# An antibody Fv against a Bacillus DUF3221 protein, side chain by side chain

The target, a DUF3221 domain-containing protein from Bacillus: MKDSYNQNKTTAPFSKKGILLCKEETSLLLINNKTPLKSDDSLNTHLLIDKYKDDLIIIDLTKVDSKELSQGQTIEIWFDELQESFPPKATVEKYKIIMDKNK

The starting antibody Fv: VH: EVKLLESGGGLVKPGGSLKLSCTASGITSEGPYSSWVRQIPEKRLEWVASIPLGENIPYPDSVAGRFTISRDNVRNILYLQMSSLRSEDTALYYCARAYSKLYWGQGTLVTVSS VL: DIVMTQAAFSNPVTLGTSASISCRSTKSLLSSNGSNLLYWYLQKPGQSPQLLIYQGSNRLSGVPNRFSSSGSGTDFTLRISRVEAEDVGVYYCAQKHNGRTTFGGGTKLEIK

Predicted starting complex, target first:
Amino acid sequence: MKDSYNQNKTTAPFSKKGILLCKEETSLLLINNKTPLKSDDSLNTHLLIDKYKDDLIIIDLTKVDSKELSQGQTIEIWFDELQESFPPKATVEKYKIIMDKNK
Amino acid sequence: EVKLLESGGGLVKPGGSLKLSCTASGITSEGPYSSWVRQIPEKRLEWVASIPLGENIPYPDSVAGRFTISRDNVRNILYLQMSSLRSEDTALYYCARAYSKLYWGQGTLVTVSS
Amino acid sequence: DIVMTQAAFSNPVTLGTSASISCRSTKSLLSSNGSNLLYWYLQKPGQSPQLLIYQGSNRLSGVPNRFSSSGSGTDFTLRISRVEAEDVGVYYCAQKHNGRTTFGGGTKLEIK
């Protein structure tokens, strides 16, 4: 018997776009085209999860160089698996910062 | 409130086909994870199919090649297309969808019998 | 190919006392990020399953703190302190990895 996912673990076939919310010990991706309020900067992870419920993914940035990432950026992340936690969690294999051309 | 409702079960002969549906109300977002789980009454739960984000869809050997999970994101409906049905596929089929928590429907009964 | 093993019945318990339910897997459930990919479900009589514990020891919102899970790797225990009548049902452990789920056979909790 063969697990089809194991043969391509170095490939990151899934992606998601959202707005990065940086917190001390963890980061979140706000998805579903939601935009955070400035006042959300003061909310801790627990309060953000309570406020946004289904619109968050917890992201683990330990496999990437995250020094260019900052609060409020729109980014796309690539990952191998969405872990079934609440909110869901993804280990980021690769990311892209989406440039907002000024409007 | 999120509410899931399965439908499409019924009596079918071995070798036949059925398509199950799971509708969701009380939520407008796509949700990151959806699955079908089945249970013969008073027996263990068995995972049948999941749709993660993306195209690699795993199936257990017991249904691989016979069942296909799919999703209509516009209508927010999860499907399970079942073909080449066997008597051992007789079970209550639940849909489960992950949002802020894991939601389950009440199940739809599939009976495969001659 | 992971097998999750549970005893079919717990020892019957007196209301208000503690119960423990064991789960073993044939492979380690400890992921590379340090989380155990273990889940606990309760199926009350006549109801759909409900998730209690996710990824090792995390209680789902709304689950009372008298439910806890311990263990790592291959051996896990769900502990229910101060068992109540509403806790009756079948408890399933499961592992989830890469979109796949494997359930244990379930352990029925009985009240004396």

Antibody residues are marked HC for the heavy chain or LC for the light chain, and unmarked residues belong to the target. Numbering runs sequentially along each chain.

The site centers on a target loop carrying Leu82, Gln83, Glu84, Ser85 and Phe86. In the starting design, Glu84 meets HC Tyr33, LC Tyr39 and LC Lys96, while Phe86 sits among HC Leu102, LC Leu51, LC Tyr54 and LC Leu60. Beyond that loop, CDR-H2 reaches the strand residues Phe14 and Phe79, and CDR-H3 reaches Lys53 and Asp54.

Every structure and outcome here comes from computational prediction, with nothing measured at the bench. Each mutant is built on the best design so far, the incumbent, and compared with it.

## Around Glu84 and Phe86

What happens with HC A98T and LC L37M? The pair is predicted to improve binding, and this mutant becomes the incumbent. In CDR-H3, HC Ala98 only grazes Phe86, whereas threonine packs against both Phe86 and Glu84 and hydrogen bonds to the glutamate. In CDR-L1, methionine reaches Gln83, where leucine has no lasting contact. Both plausibly fill spare room along the target loop, so neither can take sole credit.

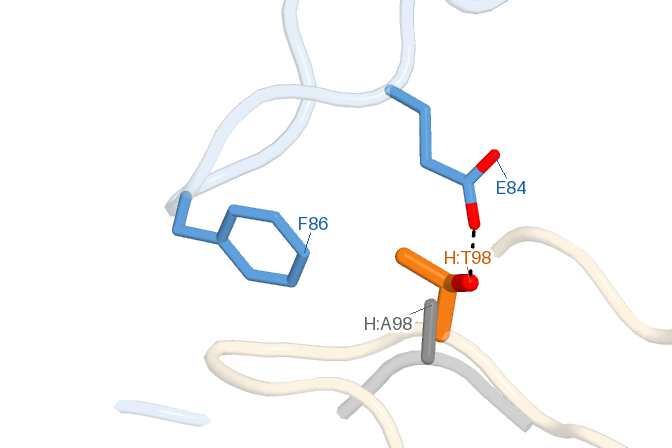
HC A98T beside Glu84 and Phe86, with the old side chain in gray, the new one in orange and target residues in blue. The close-ups each come from a single predicted structure, whose polar contacts are dashed; the text follows the consensus of the predictions, so the two can differ.

How does the complex respond to HC Y33I, HC S34M and LC L60F? The modelled interaction gets much weaker, and no reliable pose emerges. In the incumbent, HC Tyr33 of CDR-H1 lies against Leu82 and Glu84, LC Leu60 of CDR-L2 touches Phe86, and HC Ser34 has no regular partner. Removing one ring and adding another may spoil the fit at both ends of the loop.

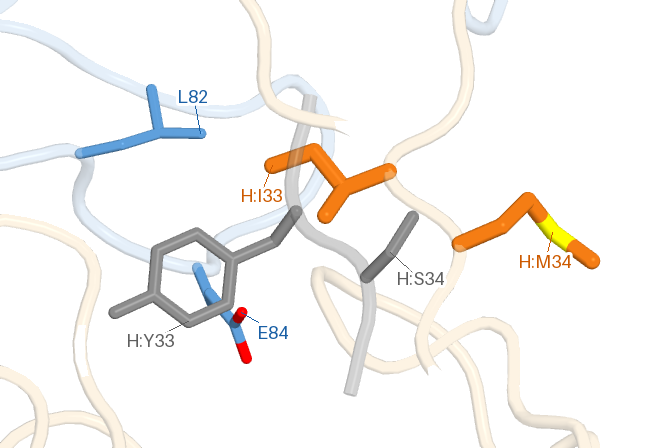
HC Y33I and HC S34M, with target Leu82 and Glu84.

What about three aromatic replacements, HC Y33W, HC K101F and LC Y54F? They are predicted to destabilize the complex severely, leaving its arrangement uncertain. Tryptophan enlarges the ring beside Leu82 and Glu84, and HC Lys101, which skims Asp54 and Phe86, loses its charge. LC Tyr54, a framework residue resting on Ser85 and Phe86, loses only its hydroxyl. Any of the three could be responsible.

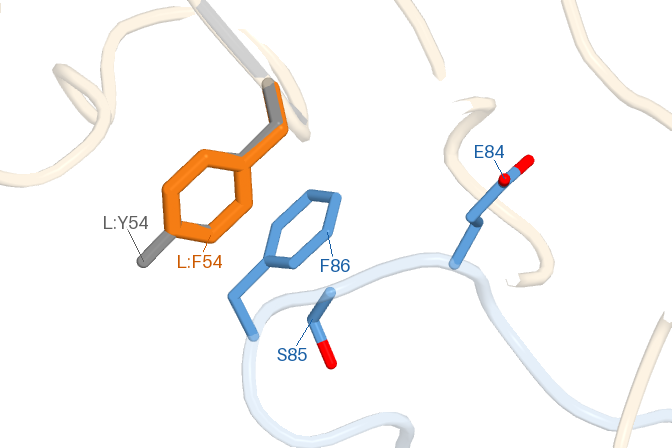
LC Y54F laid onto the incumbent's pose, near target Glu84, Ser85 and Phe86.

Do HC Y33F and HC T98Y help or hurt? They are expected to hurt. HC Phe33 keeps Leu82 but lets go of Glu84. HC Tyr98 packs against Glu84 and Pro88 and hydrogen bonds to the Ser85 backbone, giving up threonine's bond to Glu84 and its contact with Phe86. The pose shifts, and LC Asn33 and LC Met37 both lose Gln83, suggesting that the bulky tyrosine fits only by displacing its surroundings.

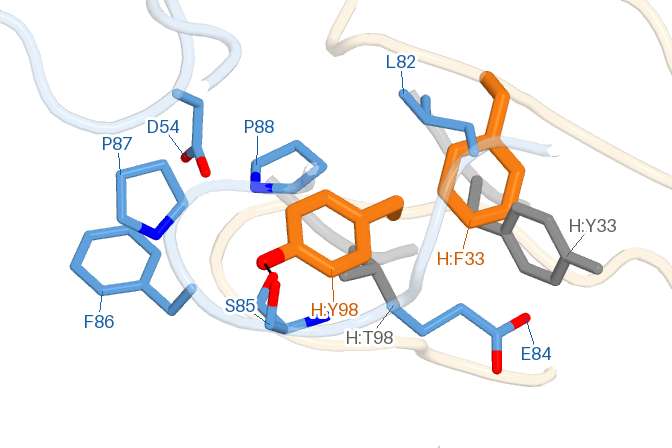
HC T98Y and HC Y33F among target Leu82, Glu84, Ser85, Phe86 and Pro88.

Where do HC E30Q and LC L60R lead? To a far poorer predicted binder, which cannot be placed on the target with confidence. HC Glu30 only brushes Lys16 and Asn32, while LC Leu60 is part of the nonpolar surface around Phe86. A charged arginine may suit that surface badly, although losing the acid near Lys16 could matter too.

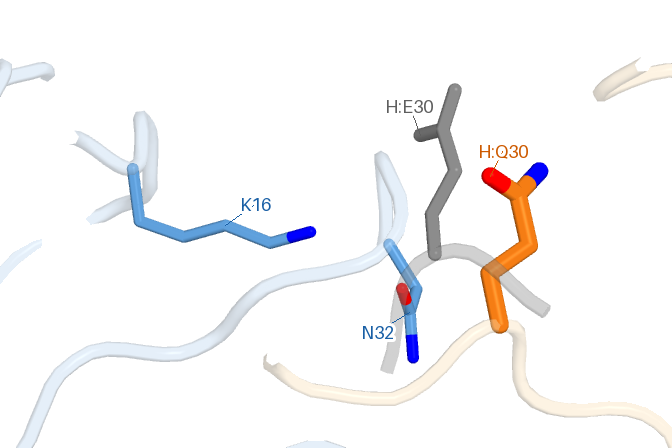
HC E30Q next to target Lys16 and Asn32.

How do HC T98K and LC Y54I fare? They are predicted to impair binding greatly. Lysine might seem a natural partner for Glu84, but there is no trustworthy pose to show such a pairing. It may be too long for the space threonine occupies, and isoleucine cannot offer Ser85 and Phe86 the flat face of LC Tyr54.

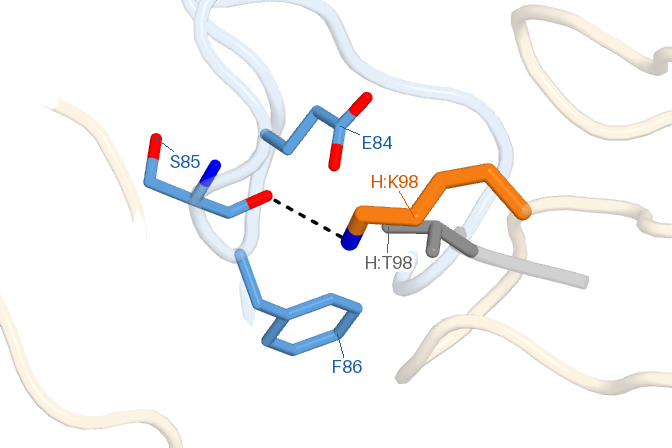
HC T98K with target Glu84, Ser85 and Phe86.

## From Phe14 across to the light chain

What follows from HC T28S, HC L53N and HC L102W? The modelled interaction gets weaker. In CDR-H2, HC Leu53 packs against Phe14, but asparagine merely grazes Ser15 and Lys16. HC Trp102 keeps leucine's contact with Phe86 and adds Glu84, while HC Ser28 gains a faint touch on Asn32. The lost hydrophobic packing at Phe14 is a plausible cost that these additions do not repay.

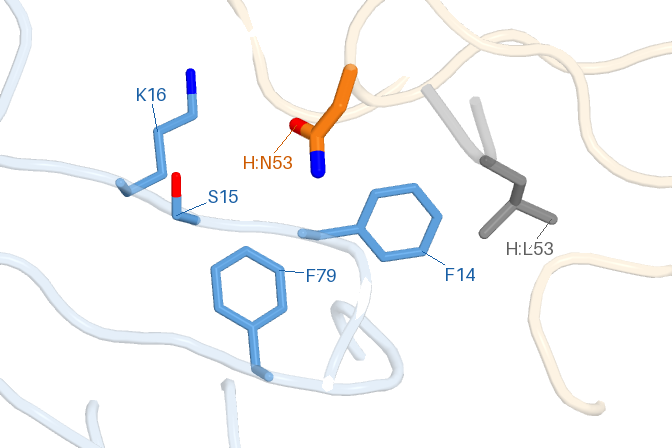
HC L53N near target Phe14, Ser15, Lys16 and Phe79, with the old binder laid onto the new pose.

And if HC T28S comes with LC Y54N instead? This pairing is expected to hurt badly, and it yields no dependable pose. HC Thr28 makes no consistent target contact, and the previous mutant still docks with serine there. Suspicion therefore falls on LC Y54N, which leaves a small polar amide where a ring covers Ser85 and Phe86.

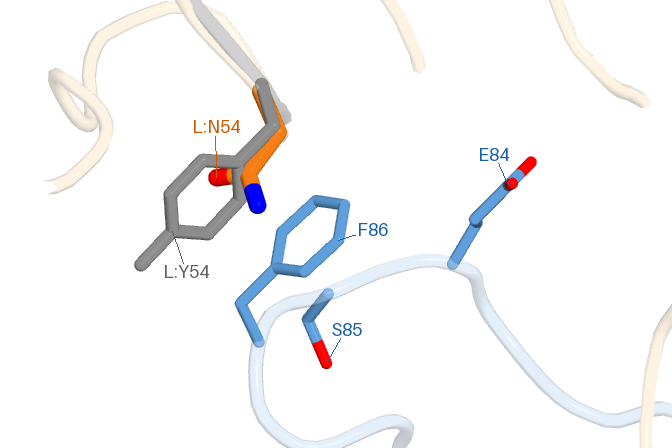
LC Y54N superimposed on the incumbent's pose, with target Glu84, Ser85 and Phe86.

What is the effect of HC E30Y, HC Y33V and LC L60N? Together they are predicted to destabilize the complex. HC Tyr30 loses the glancing contacts with Lys16 and Asn32, HC Val33 hardly reaches Leu82 and Glu84, and LC Asn60 no longer holds Phe86. Hydrogen bonds from HC Thr98 to Glu84 and HC Ser100 to Asp54 also go, though HC Tyr99 gains a backbone bond to Asp54. Thinner packing around the loop is a likely explanation.

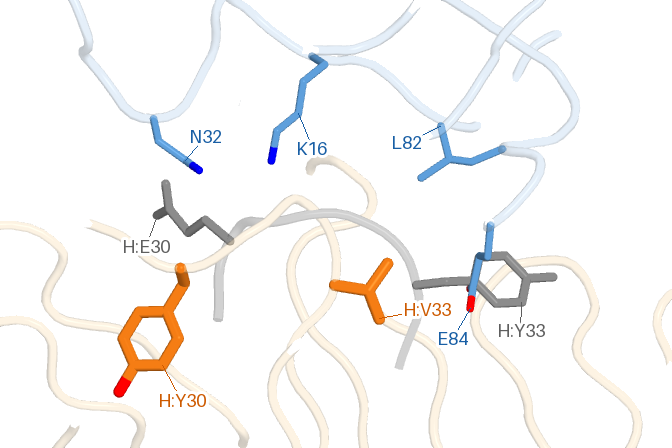
HC Y33V and HC E30Y, with target Lys16, Asn32, Leu82 and Glu84.

How do LC Y39K and LC G99N change things? The mutant is a much poorer predicted binder, with no settled orientation. LC Tyr39 in CDR-L1 packs against Glu84 and hydrogen bonds to its backbone, a geometry that flexible lysine may not reproduce despite its complementary charge. LC Gly99 has no steady partner, but replacing a glycine could reshape CDR-L3.

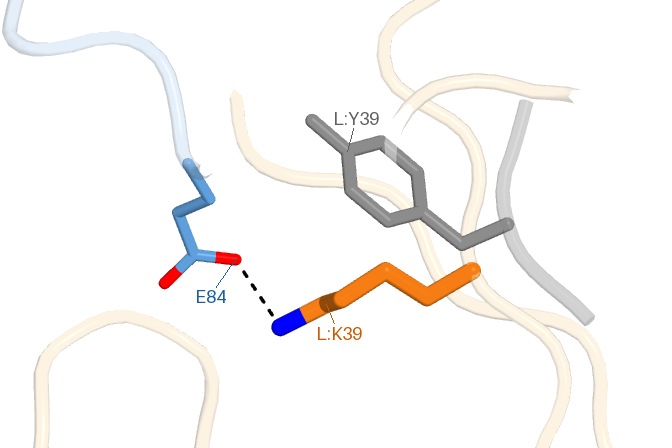
LC Y39K beside target Glu84.

What if LC Y39K is combined with HC Y33R and HC K101A? The modelled interaction again gets far weaker, and the pose is unresolved. Two tyrosines flanking Glu84 become cations, and HC Lys101 loses the side chain that skims Asp54 and Phe86. Glu84 already has a salt bridge with LC Lys96, so more positive charge may be a poor trade for aromatic packing.

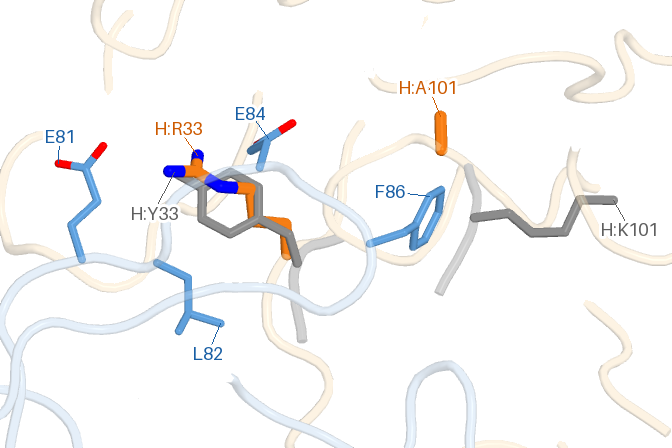
HC Y33R and HC K101A near target Glu81, Leu82, Glu84 and Phe86.

What comes of HC Y103F with LC Y54V? The two are predicted to impair binding sharply, and no credible pose remains. HC Tyr103 has no sustained contact with the target, whereas valine removes the ring lying on Ser85 and Phe86. LC Tyr54 again looks like the sensitive position, though it is never mutated alone.

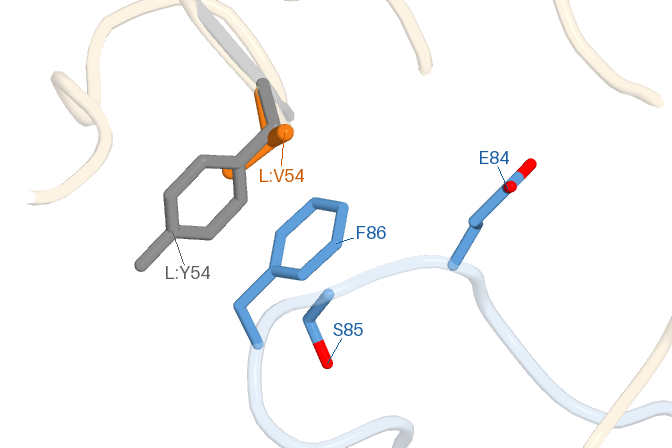
LC Y54V placed on the incumbent's pose, beside target Glu84, Ser85 and Phe86.

## The heavy chain at Asp54 and Leu82

Do HC L53M, HC Y99R and HC S100T shift the balance? Predicted binding is essentially unchanged, so the incumbent stays. HC Arg99 adds a salt bridge to the existing packing against Asp54. HC Thr100 keeps Lys53 and the backbone bond to Asp54, but swaps serine's other hydrogen bond for packing, and HC Met53 contacts Lys16 in place of Phe14. The gains and losses may simply cancel.

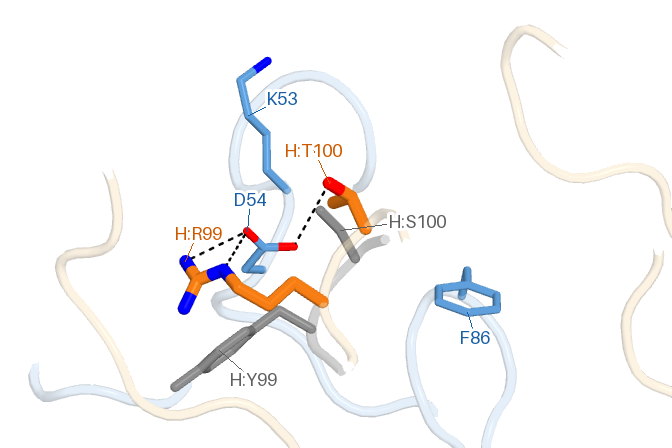
HC S100T and HC Y99R with target Lys53, Asp54 and Phe86.

How about HC Y99P together with LC Y39D? They are expected to hurt a great deal, and the Fv cannot be positioned reliably. Proline removes the ring beside Asp54 and constrains the CDR-H3 backbone. Aspartate replaces the tyrosine bonded to the Glu84 backbone, and its negative charge may repel that glutamate.

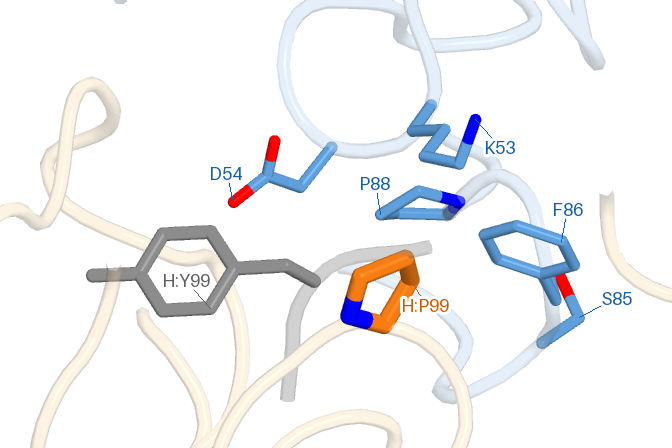
HC Y99P among target Lys53, Asp54, Ser85, Phe86 and Pro88.

What does HC Y33F do when paired with HC P52I? The mutant is a far better predicted binder and takes over as the incumbent. HC Phe33 retains Leu82 and Glu84 and adds Pro88. Where HC Pro52 scarcely meets Phe14, isoleucine packs against both Phe14 and Leu82. Nearby, HC Leu53 moves from Phe14 to Lys16 and Leu82, and HC Glu55 picks up Phe14.

Fuller coverage of this hydrophobic patch probably explains the gain, though the two mutations are not separated. The result also suggests that HC T98Y is the liability in the earlier mutant carrying HC Y33F.

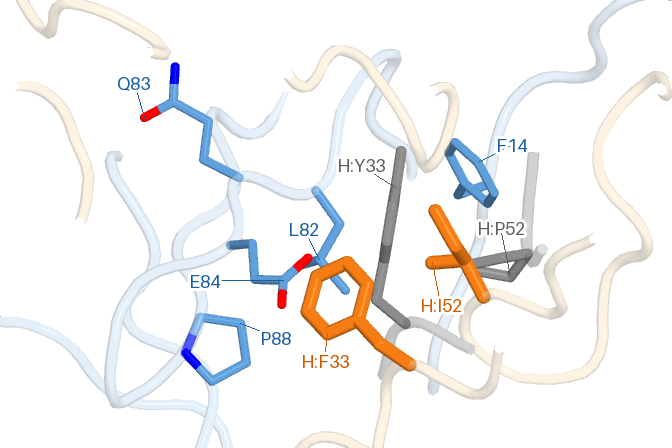
HC Y33F and HC P52I with target Phe14, Leu82, Gln83, Glu84 and Pro88.

Where do HC I52M, HC E55K and HC S100F take the design? They are predicted to stabilize the complex, and all three are carried forward. HC Met52 holds Phe14 and Leu82 as isoleucine does, and HC Lys55 stays on Phe14. HC Ser100 by now contributes only a backbone hydrogen bond to Asp54, which phenylalanine preserves while packing against Lys53 and the helix residue Ile49.

That added nonpolar surface is the most visible candidate for the gain. HC Pro32 also reaches Asp54, while HC Phe33 loses Pro88, HC Tyr99 stops packing against Asp54, and HC Thr98 loses its hydrogen bond to Glu84.

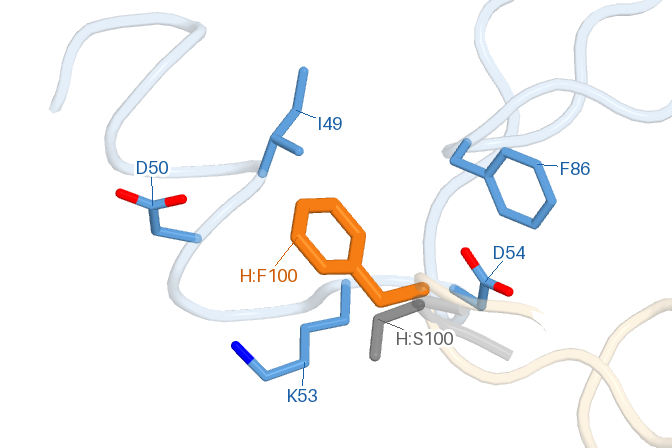
HC S100F near target Ile49, Asp50, Lys53, Asp54 and Phe86.

## Near Asn32 and Glu81

What difference do HC E30R and LC S35Q make? The modelled interaction stays about the same, and neither mutation is kept. HC Glu30 now has a backbone hydrogen bond to Asn32, which dwindles to a light touch with arginine. Serine and glutamine at LC position 35 both just brush Gln83. Neither side chain seems to bear much load here.

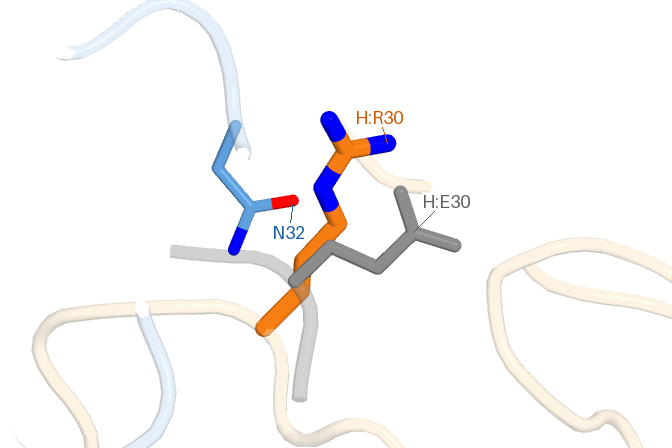
HC E30R beside target Asn32.

How does CDR-L3 respond to LC K96N and LC N98R? The pair is predicted to impair binding. The short, neutral LC Asn96 hardly reaches Glu84, so the salt bridge disappears. LC Arg98 keeps the bond to the Asp80 backbone and engages Glu81, but loses asparagine's packing against Phe14 and its bond to the Leu82 backbone. CDR-H1 also loses contacts with Asn32, Asp54 and Asp55. Either mutation could account for the decline.

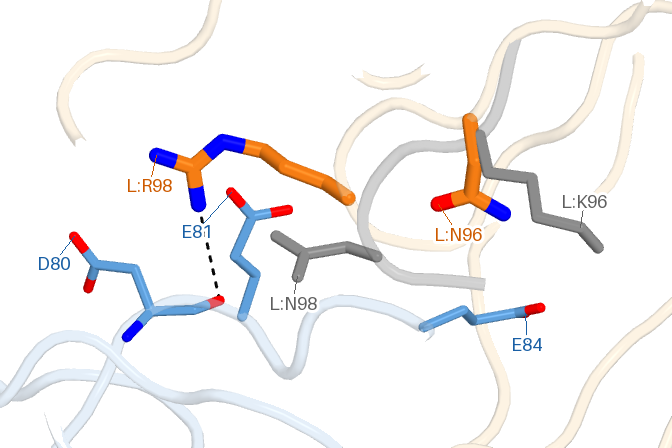
LC N98R and LC K96N near target Asp80, Glu81 and Glu84, with the old binder laid onto the new pose.

## The whole interface

The best design carries HC Y33F, HC P52M (by way of isoleucine), HC E55K, HC A98T, HC S100F and LC L37M. It is a far better predicted binder than the starting Fv, and its interface is modelled with confidence.

Its sequence: VH: EVKLLESGGGLVKPGGSLKLSCTASGITSEGPFSSWVRQIPEKRLEWVASIMLGKNIPYPDSVAGRFTISRDNVRNILYLQMSSLRSEDTALYYCARTYFKLYWGQGTLVTVSS VL: DIVMTQAAFSNPVTLGTSASISCRSTKSLLSSNGSNMLYWYLQKPGQSPQLLIYQGSNRLSGVPNRFSSSGSGTDFTLRISRVEAEDVGVYYCAQKHNGRTTFGGGTKLEIK

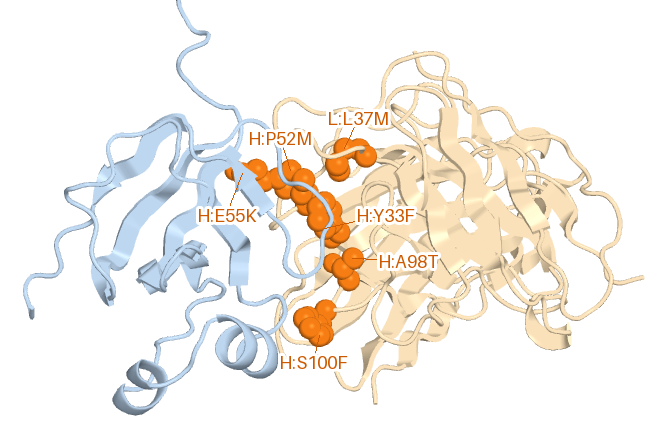
The final complex, with the target in pale blue, the binder in pale orange and the side chains that differ from the start as orange spheres.

What does this target want from a binder? Because the mutations come in groups, the lessons for single positions are inferences. The predictions favor hydrophobic cover over Phe14 and Leu82, supplied by phenylalanine at HC 33, isoleucine or methionine at HC 52 and leucine at HC 53. They also favor a compact threonine at HC 98 beside Phe86, phenylalanine at HC 100 reaching Ile49 and Lys53, and methionine at LC 37 against Gln83.

Elsewhere on the light chain, they favor keeping what already cradles the target loop: LC Tyr39 and LC Lys96 at Glu84, LC Tyr54 and LC Leu60 at Phe86, and LC Asn98 along the backbone of Asp80 and Leu82. They disfavor combinations that put a charge at LC 39, replace LC Tyr54 or LC Leu60, bring a large side chain to HC 98, or give HC 33 an aliphatic residue, arginine or tryptophan. Overall, the predictions reward close packing around the existing polar contacts more than they reward extra charges next to the target's acidic residues.